Shaping a nanobody against a TerB family protein

The surface our nanobody covers is mostly helical, with exposed leucine and isoleucine side chains set among polar and charged neighbours. It belongs to our target, a TerB family tellurite resistance protein from a Flavobacteriales bacterium.

Target sequence: MEFSENREERIAILTMLTHVSDMDGNIDEREELLIRSIAIKLNIDEQTTDDILSGTLSAEIKAPTDEWDRIPYFQMCVMASGVNGDFNEKETLYCKRLGMRLGLRDATLDKAIELFKQYYPKSVPLDLLKKTFQVNHN

Starting nanobody: QVQLVQSGGGLVQAGGSLRLSCAASVRGSRIFKMGWYRQAPGKQRELVADITSRGKINYADSGKGRFTISRDNAKNTVYLQMNRLKPEDTAVYYCHAILPGLNIIDAWGQGTQVTVSS

This is the structural model for those sequences.
Amino acid sequence: MEFSENREERIAILTMLTHVSDMDGNIDEREELLIRSIAIKLNIDEQTTDDILSGTLSAEIKAPTDEWDRIPYFQMCVMASGVNGDFNEKETLYCKRLGMRLGLRDATLDKAIELFKQYYPKSVPLDLLKKTFQVNHN
Amino acid sequence: QVQLVQSGGGLVQAGGSLRLSCAASVRGSRIFKMGWYRQAPGKQRELVADITSRGKINYADSGKGRFTISRDNAKNTVYLQMNRLKPEDTAVYYCHAILPGLNIIDAWGQGTQVTVSS
């Protein structure tokens, strides 16, 4: 799956993954490991990633507005955590927390994970993602 | 393919001190977390201490107050200073590292014997 060549969008996505609500608390250690793995996949350097995680870098939010356009980034999160083929309960929970920060609803996350498992280790084709998820949003 | 090269360890009398070292074959900035586990005969491997690249430290209760973990990013090395050693600290000590990336990697050192005589 190709990710945006727009660095500002890639930084915005990473920034979204680091946003926690007061109810969520701080980014836990496993989530940080996944976020750093995602930064590598997005070709974002370590210093920029550190700046985003510390809040030093204040980035404008330019993430895609539609839920469908954010699902490919969620697939990237799941592929990062599930590269070993083990979609265990703990890894799934961490991925879903990141997916919720991308603005995806819980039912969408569950359906997406089941689909991703069927295609592992390959990515689900973009047209199938759109067909599967776009129809459910009228 | 991350290699962890351990040094230190050995035989020491109770109340003594030892310092363990573990050097990684990759840049320290690529290593999310490094730490130490130990395994005594007949027991499961257990965490002793770990430290993240951002300096967050976690100690297991068994060594809290006696053990100090530190990390030298320039040398890609983690250290465990063990003071006031007890016979119960006798175990094989293993270095552990976690790296982010396209595949998340767990790497283990070969182990170093620590023996504390009474």

All structures and binding effects here come from computation, not measurement. Numbering is sequential along each chain, with no antibody scheme.

At the outset, the binder's Phe32 in CDR1 and Ile98, Pro100 and Ile104 in CDR3 gather around target Leu33, while binder Lys33 forms a salt bridge with target Glu29. Each step modifies the best design so far, which we call the parent.

The binder bearing Gly101Ala/Ile104Val is predicted to stick worse than the parent. In CDR3, the Gly101 backbone originally hydrogen-bonds to target Ser37, and Ile104 touches target Leu33. The variant cannot be placed reliably, and we cannot separate the two effects.

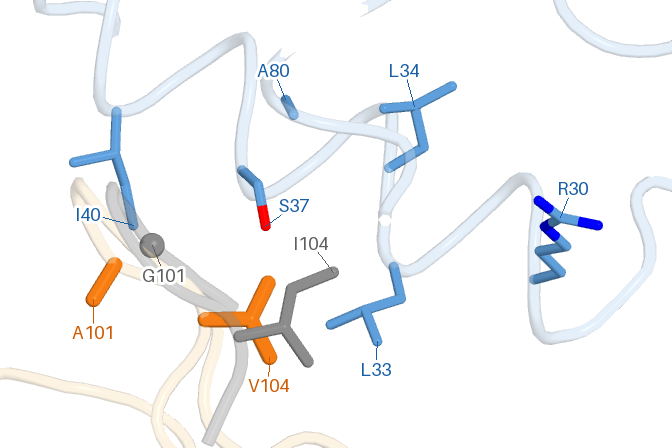
Gly101Ala/Ile104Val near target Leu33 and Ser37, with old side chains gray, new ones orange and target residues blue. The close-ups each come from a single predicted structure, whose polar contacts are dashed; only those that persist from model to model count as bonds in the text.

Following Phe32Ile, predicted binding is greatly reduced. The parent's ring lies against target Glu29, Glu32, Leu33 and Arg36. A smaller, branched side chain probably cannot span that patch, though no dependable pose emerges to confirm this.

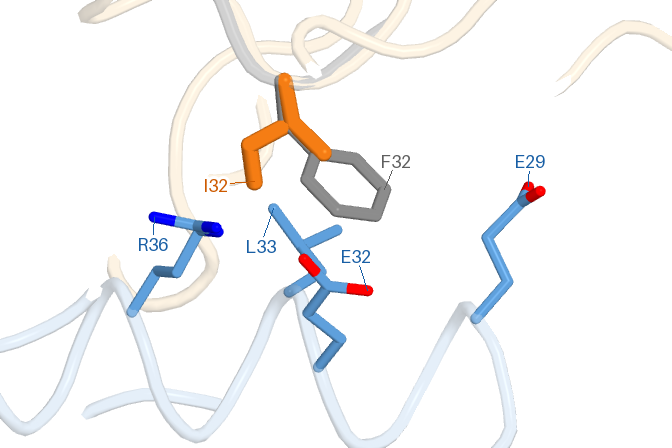
Phe32Ile laid onto the parent's pose, beside target Glu29, Glu32, Leu33 and Arg36.

We evaluate Ser29Ile/Leu102Ile, and this binder is expected to bind far more weakly. In the parent, CDR1's Ser29 grazes target Glu46 and CDR3's Leu102 rests on target Lys41. The variant's placement is uncertain, leaving the cause open.

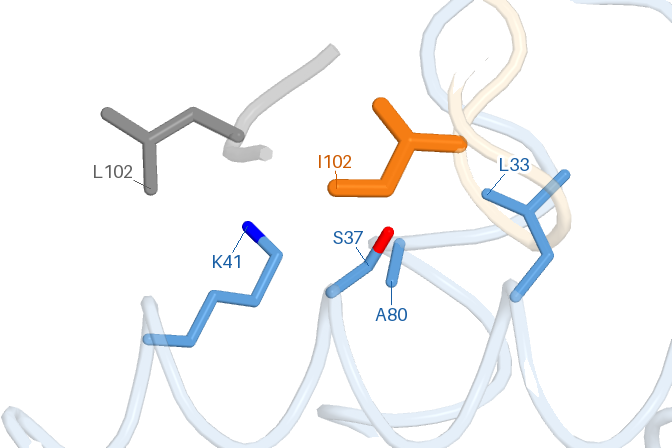
Leu102Ile laid onto the parent's pose, near target Ser37 and Lys41.

Ile104Asn has a roughly neutral influence on predicted binding. Asparagine still touches target Leu33 and adds a hydrogen bond to target Ser37, perhaps offsetting the lost hydrophobic surface. The starting design remains our parent.

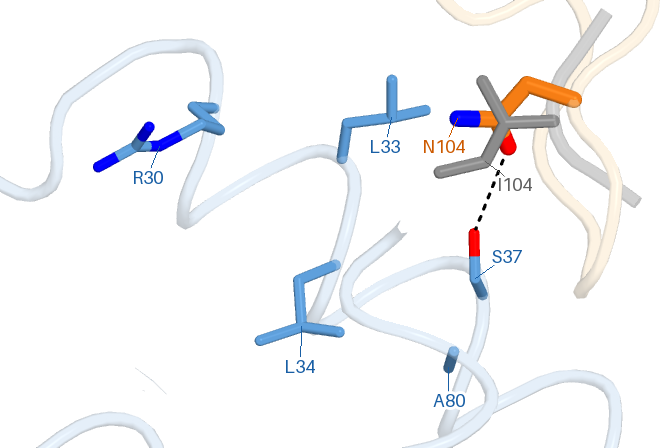
Ile104Asn beside target Leu33, Leu34 and Ser37.

The Ser29His variant is predicted to bind better. Where serine only brushes target Glu46, the larger histidine reaches target Ile40, and the backbone of binder Arg30 gains a hydrogen bond to that glutamate. Either contact may help, and we carry His29 forward.

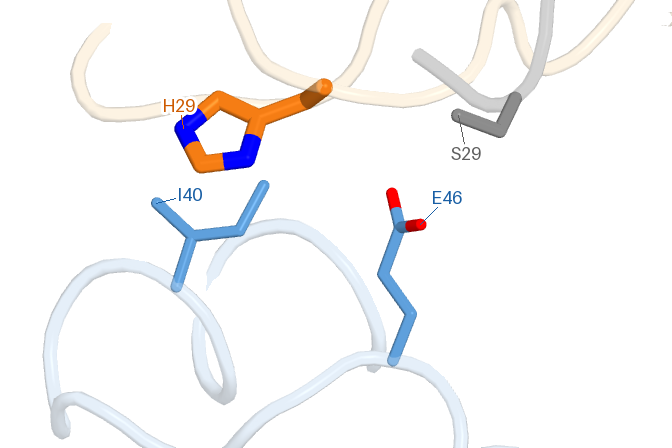
Ser29His near target Ile40 and Glu46, with the old binder laid onto the new pose.

The binder bearing Pro100Tyr is predicted to stick far better. Tyrosine keeps proline's contacts with target Leu33, Arg36, Ser37 and Ile40, and extends to touch and hydrogen-bond with target Glu46. A ring with a polar tip seems well suited to this stretch. Binder Ile104 also gains packing against target Ser81 and Val83 and a backbone bond to target Gly82, although the contacts gained with His29 disappear. This becomes the parent.

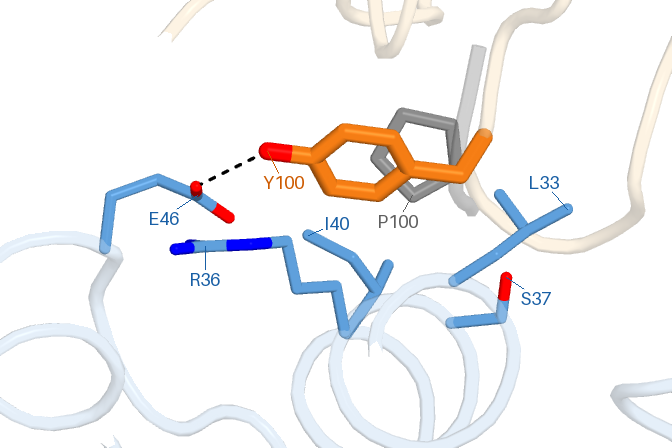
Pro100Tyr among target Leu33, Arg36, Ser37, Ile40 and Glu46.

Following Ile104Pro, computed binding drops sharply. In this parent, Ile104 touches target Leu33, Ser81 and Val83 and pairs its backbone with Gly82 and Asn84 in a target loop. Proline touches only target Leu33 and Ser37. It has no backbone amide hydrogen to donate, which plausibly helps break the pairing.

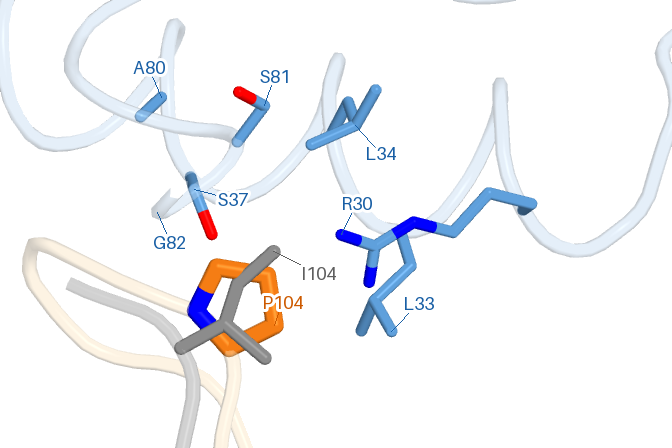
Ile104Pro near target Leu33, Ser37, Ser81 and Gly82.

We evaluate Leu102Gly/Asp106Glu, and this binder is expected to bind more strongly. The backbone hydrogen bond from binder position 102 moves from target Lys41 to Ser37, and binder Asn103 adds another to that serine. Glu106 keeps aspartate's backbone bond to target Asn84. Glycine may let CDR3 settle against the helix, but neither substitution is tested alone. Both pass into the new parent.

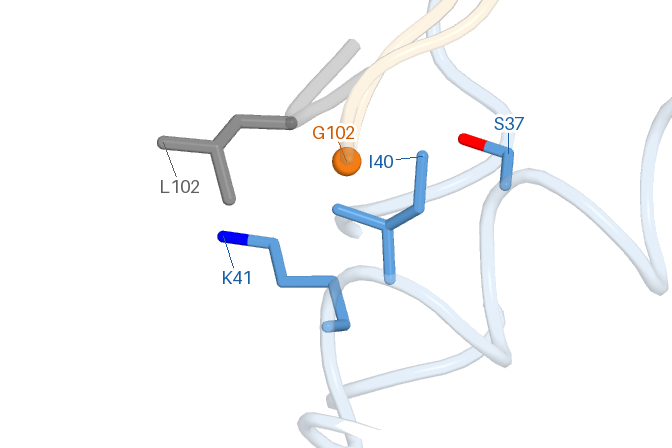
Leu102Gly beside target Ser37, Ile40 and Lys41.

Arg54Lys/Tyr100Phe strongly disfavors predicted binding. Phenylalanine retains most of the ring's packing but, lacking the hydroxyl, loses target Glu46. In CDR2, Lys54 keeps a salt bridge to target Asp50 and adds one to Glu46, while staying near the positive target Arg36. The missing tyrosine hydrogen bond is a reasonable suspect, though the lysine could contribute.

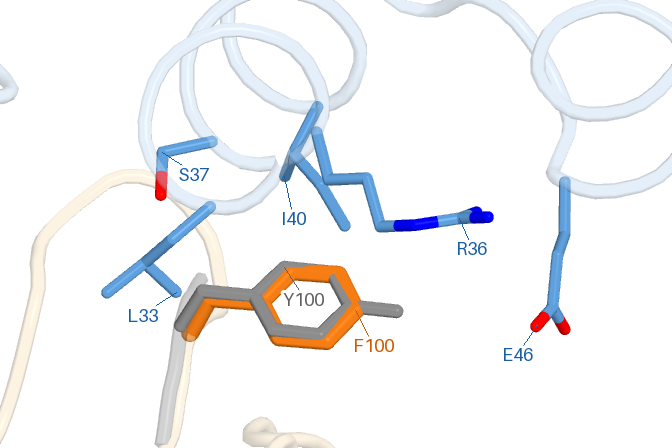
Tyr100Phe among target Leu33, Arg36, Ile40 and Glu46.

The Ile104Asn variant, made from the current parent, is predicted to bind far worse. Asparagine makes no lasting target contact, the binder shifts, and its Ile98 leaves target Leu33. This substitution was neutral earlier, so what differs? Most likely, isoleucine now engages the target loop and has much more to lose.

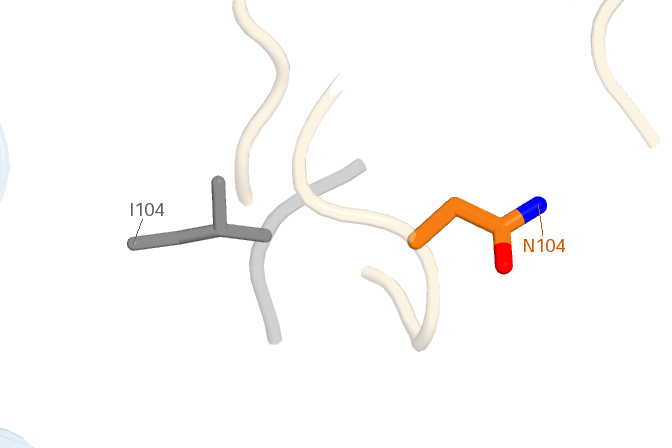
Ile104Asn with the old binder laid onto the new pose and no target residue close enough to draw.

The binder bearing Ile104Leu is predicted to stick far worse. Leucine keeps the same packing partners and backbone bonds, so its own contacts do not explain the drop. Elsewhere, binder Tyr100 stops packing against target Glu46 and binder Asn103 loses its bond to target Ser37, hinting that different branching disturbs CDR3.

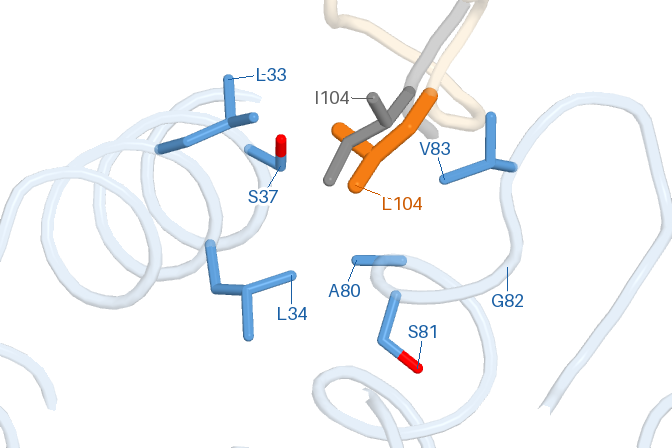
Ile104Leu beside target Leu33, Ser81, Gly82 and Val83.

Following Ile104Arg, modelled binding is much reduced. The binder adopts a different pose, with arginine touching target Gly55 and hydrogen-bonding to target Thr56. A long, charged side chain presumably fits poorly where isoleucine meets target Leu33 and Val83.

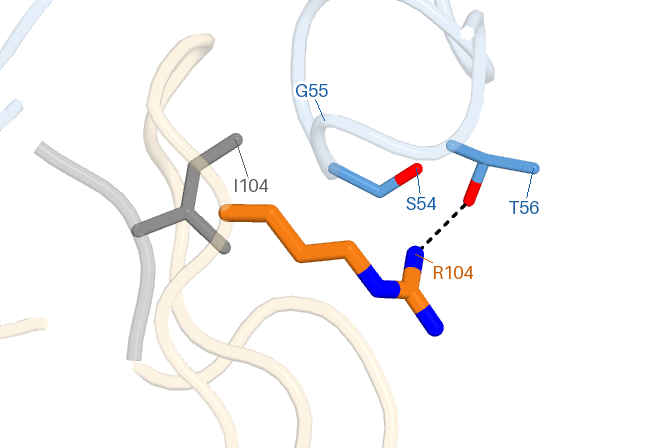
Ile104Arg near target Ser54, Gly55 and Thr56, with the old binder laid onto the new pose.

We evaluate Tyr100Gln/Ile104Asn, and this binder is expected to bind far more weakly. Amides replace both the ring on the target helix and the isoleucine beside the target loop, and no trustworthy pose results. Since Ile104Asn alone is already very costly, we cannot judge glutamine's share.

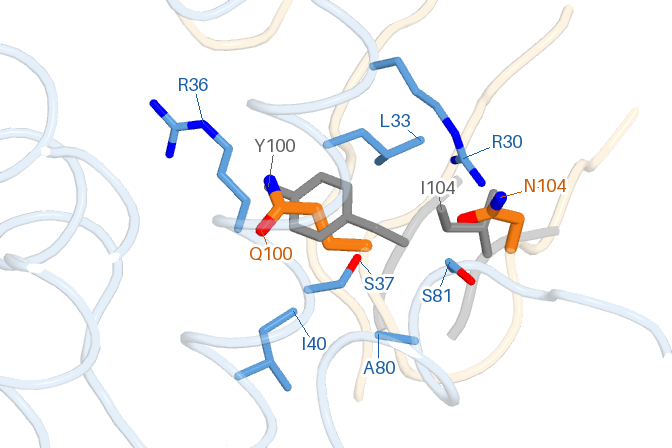
Tyr100Gln/Ile104Asn near target Leu33, Arg36, Ile40 and Ser81.

Gly102Phe, within CDR3, disfavors predicted binding. The ring gains contact with target Ile40, but the backbone bond returns to target Lys41, and binder positions 102 and 103 both release target Ser37. The added packing apparently does not repay that rearrangement.

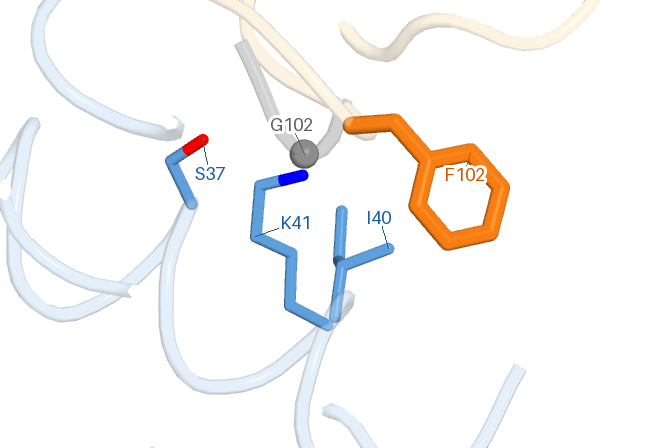
Gly102Phe beside target Ser37, Ile40 and Lys41.

The Ile104Met/Glu106Asn variant is computed to bind far worse. Methionine retains only target Leu33, and Asn106 loses the backbone bond to target Asn84, so neither holds the loop. Binder Tyr100 also parts from target Glu46. Either substitution could be responsible.

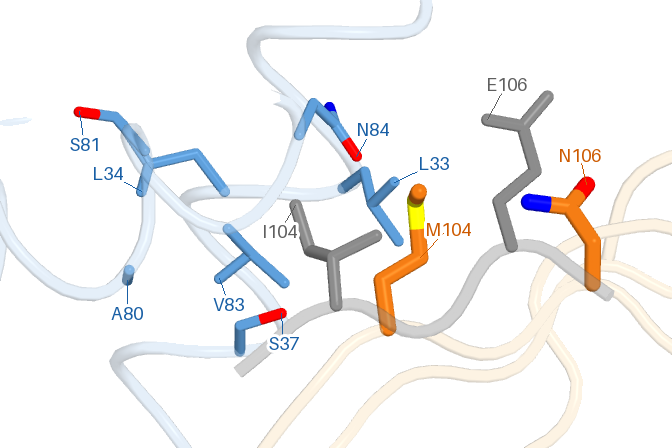
Ile104Met/Glu106Asn near target Leu33, Ser81, Val83 and Asn84.

The binder bearing Phe32Ala is predicted to stick far worse. Alanine reaches target Leu33 but gives up target Glu29, Glu32 and Arg36, and binder Lys33 and Ile98 lose packing too. As with isoleucine here, the ring's breadth seems to be missed.

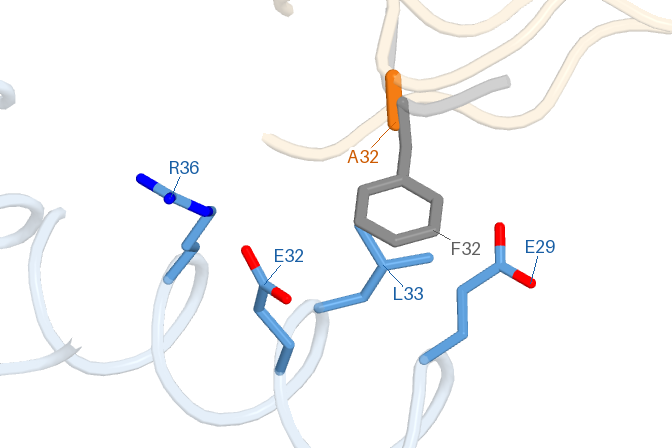
Phe32Ala beside target Glu29, Glu32, Leu33 and Arg36.

Following Ile104Phe, predicted binding falls steeply. The ring lies on target Leu33 and Leu34, but isoleucine's loop contacts vanish, as does the bond from binder Glu106 to target Asn84. Hydrophobicity appears insufficient without a matching shape.

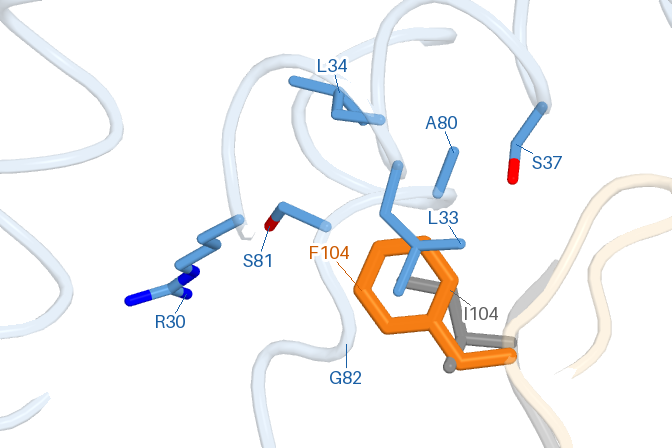
Ile104Phe near target Leu33, Leu34, Ser81 and Gly82.

We evaluate Thr52Ile, and this binder is expected to bind about as strongly as the parent. Either side chain at this CDR2 position only skims target Glu29, which probably explains the indifference. We keep threonine.

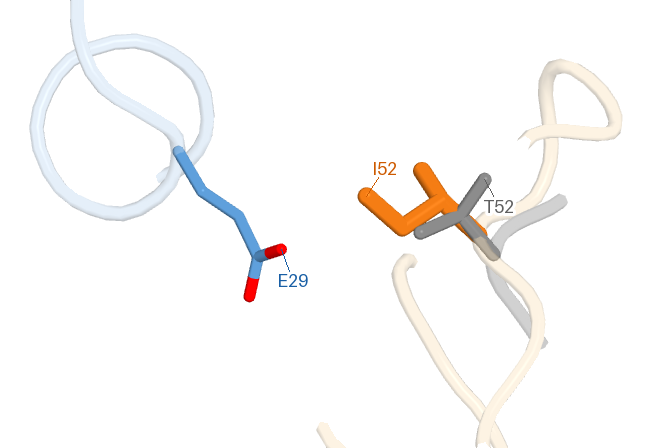
Thr52Ile beside target Glu29.

The best design overall carries Ser29His/Pro100Tyr/Leu102Gly/Asp106Glu. Its interface is modelled with confidence, and it is predicted to bind far better than the start.

Final sequence: QVQLVQSGGGLVQAGGSLRLSCAASVRGHRIFKMGWYRQAPGKQRELVADITSRGKINYADSGKGRFTISRDNAKNTVYLQMNRLKPEDTAVYYCHAILYGGNIIEAWGQGTQVTVSS

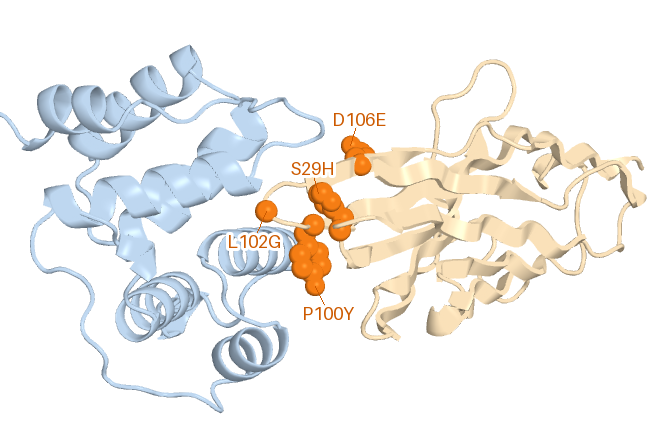
The final complex, with the target pale blue, the binder pale orange and side chains that differ from the start as orange spheres.

So what does this target want? Along its helix, the predictions favor two binder aromatics: Phe32 spread over the patch around target Leu33, and Tyr100 reaching target Glu46 with its hydroxyl. Binder Ile98 adds packing, while Lys33 and Arg54 pair with target Glu29 and Asp50. The predictions also favor isoleucine at binder position 104, bridging helix and loop, and glycine at 102, where the backbone meets target Ser37. Binder His29 helps when introduced but keeps no clear final contact, and Glu106 holds a backbone bond to target Asn84 with no separately established benefit.

The predictions argue against shrinking Phe32, putting a bulky ring at 102, or replacing Ile104 once it engages the target loop, even with something as similar as leucine.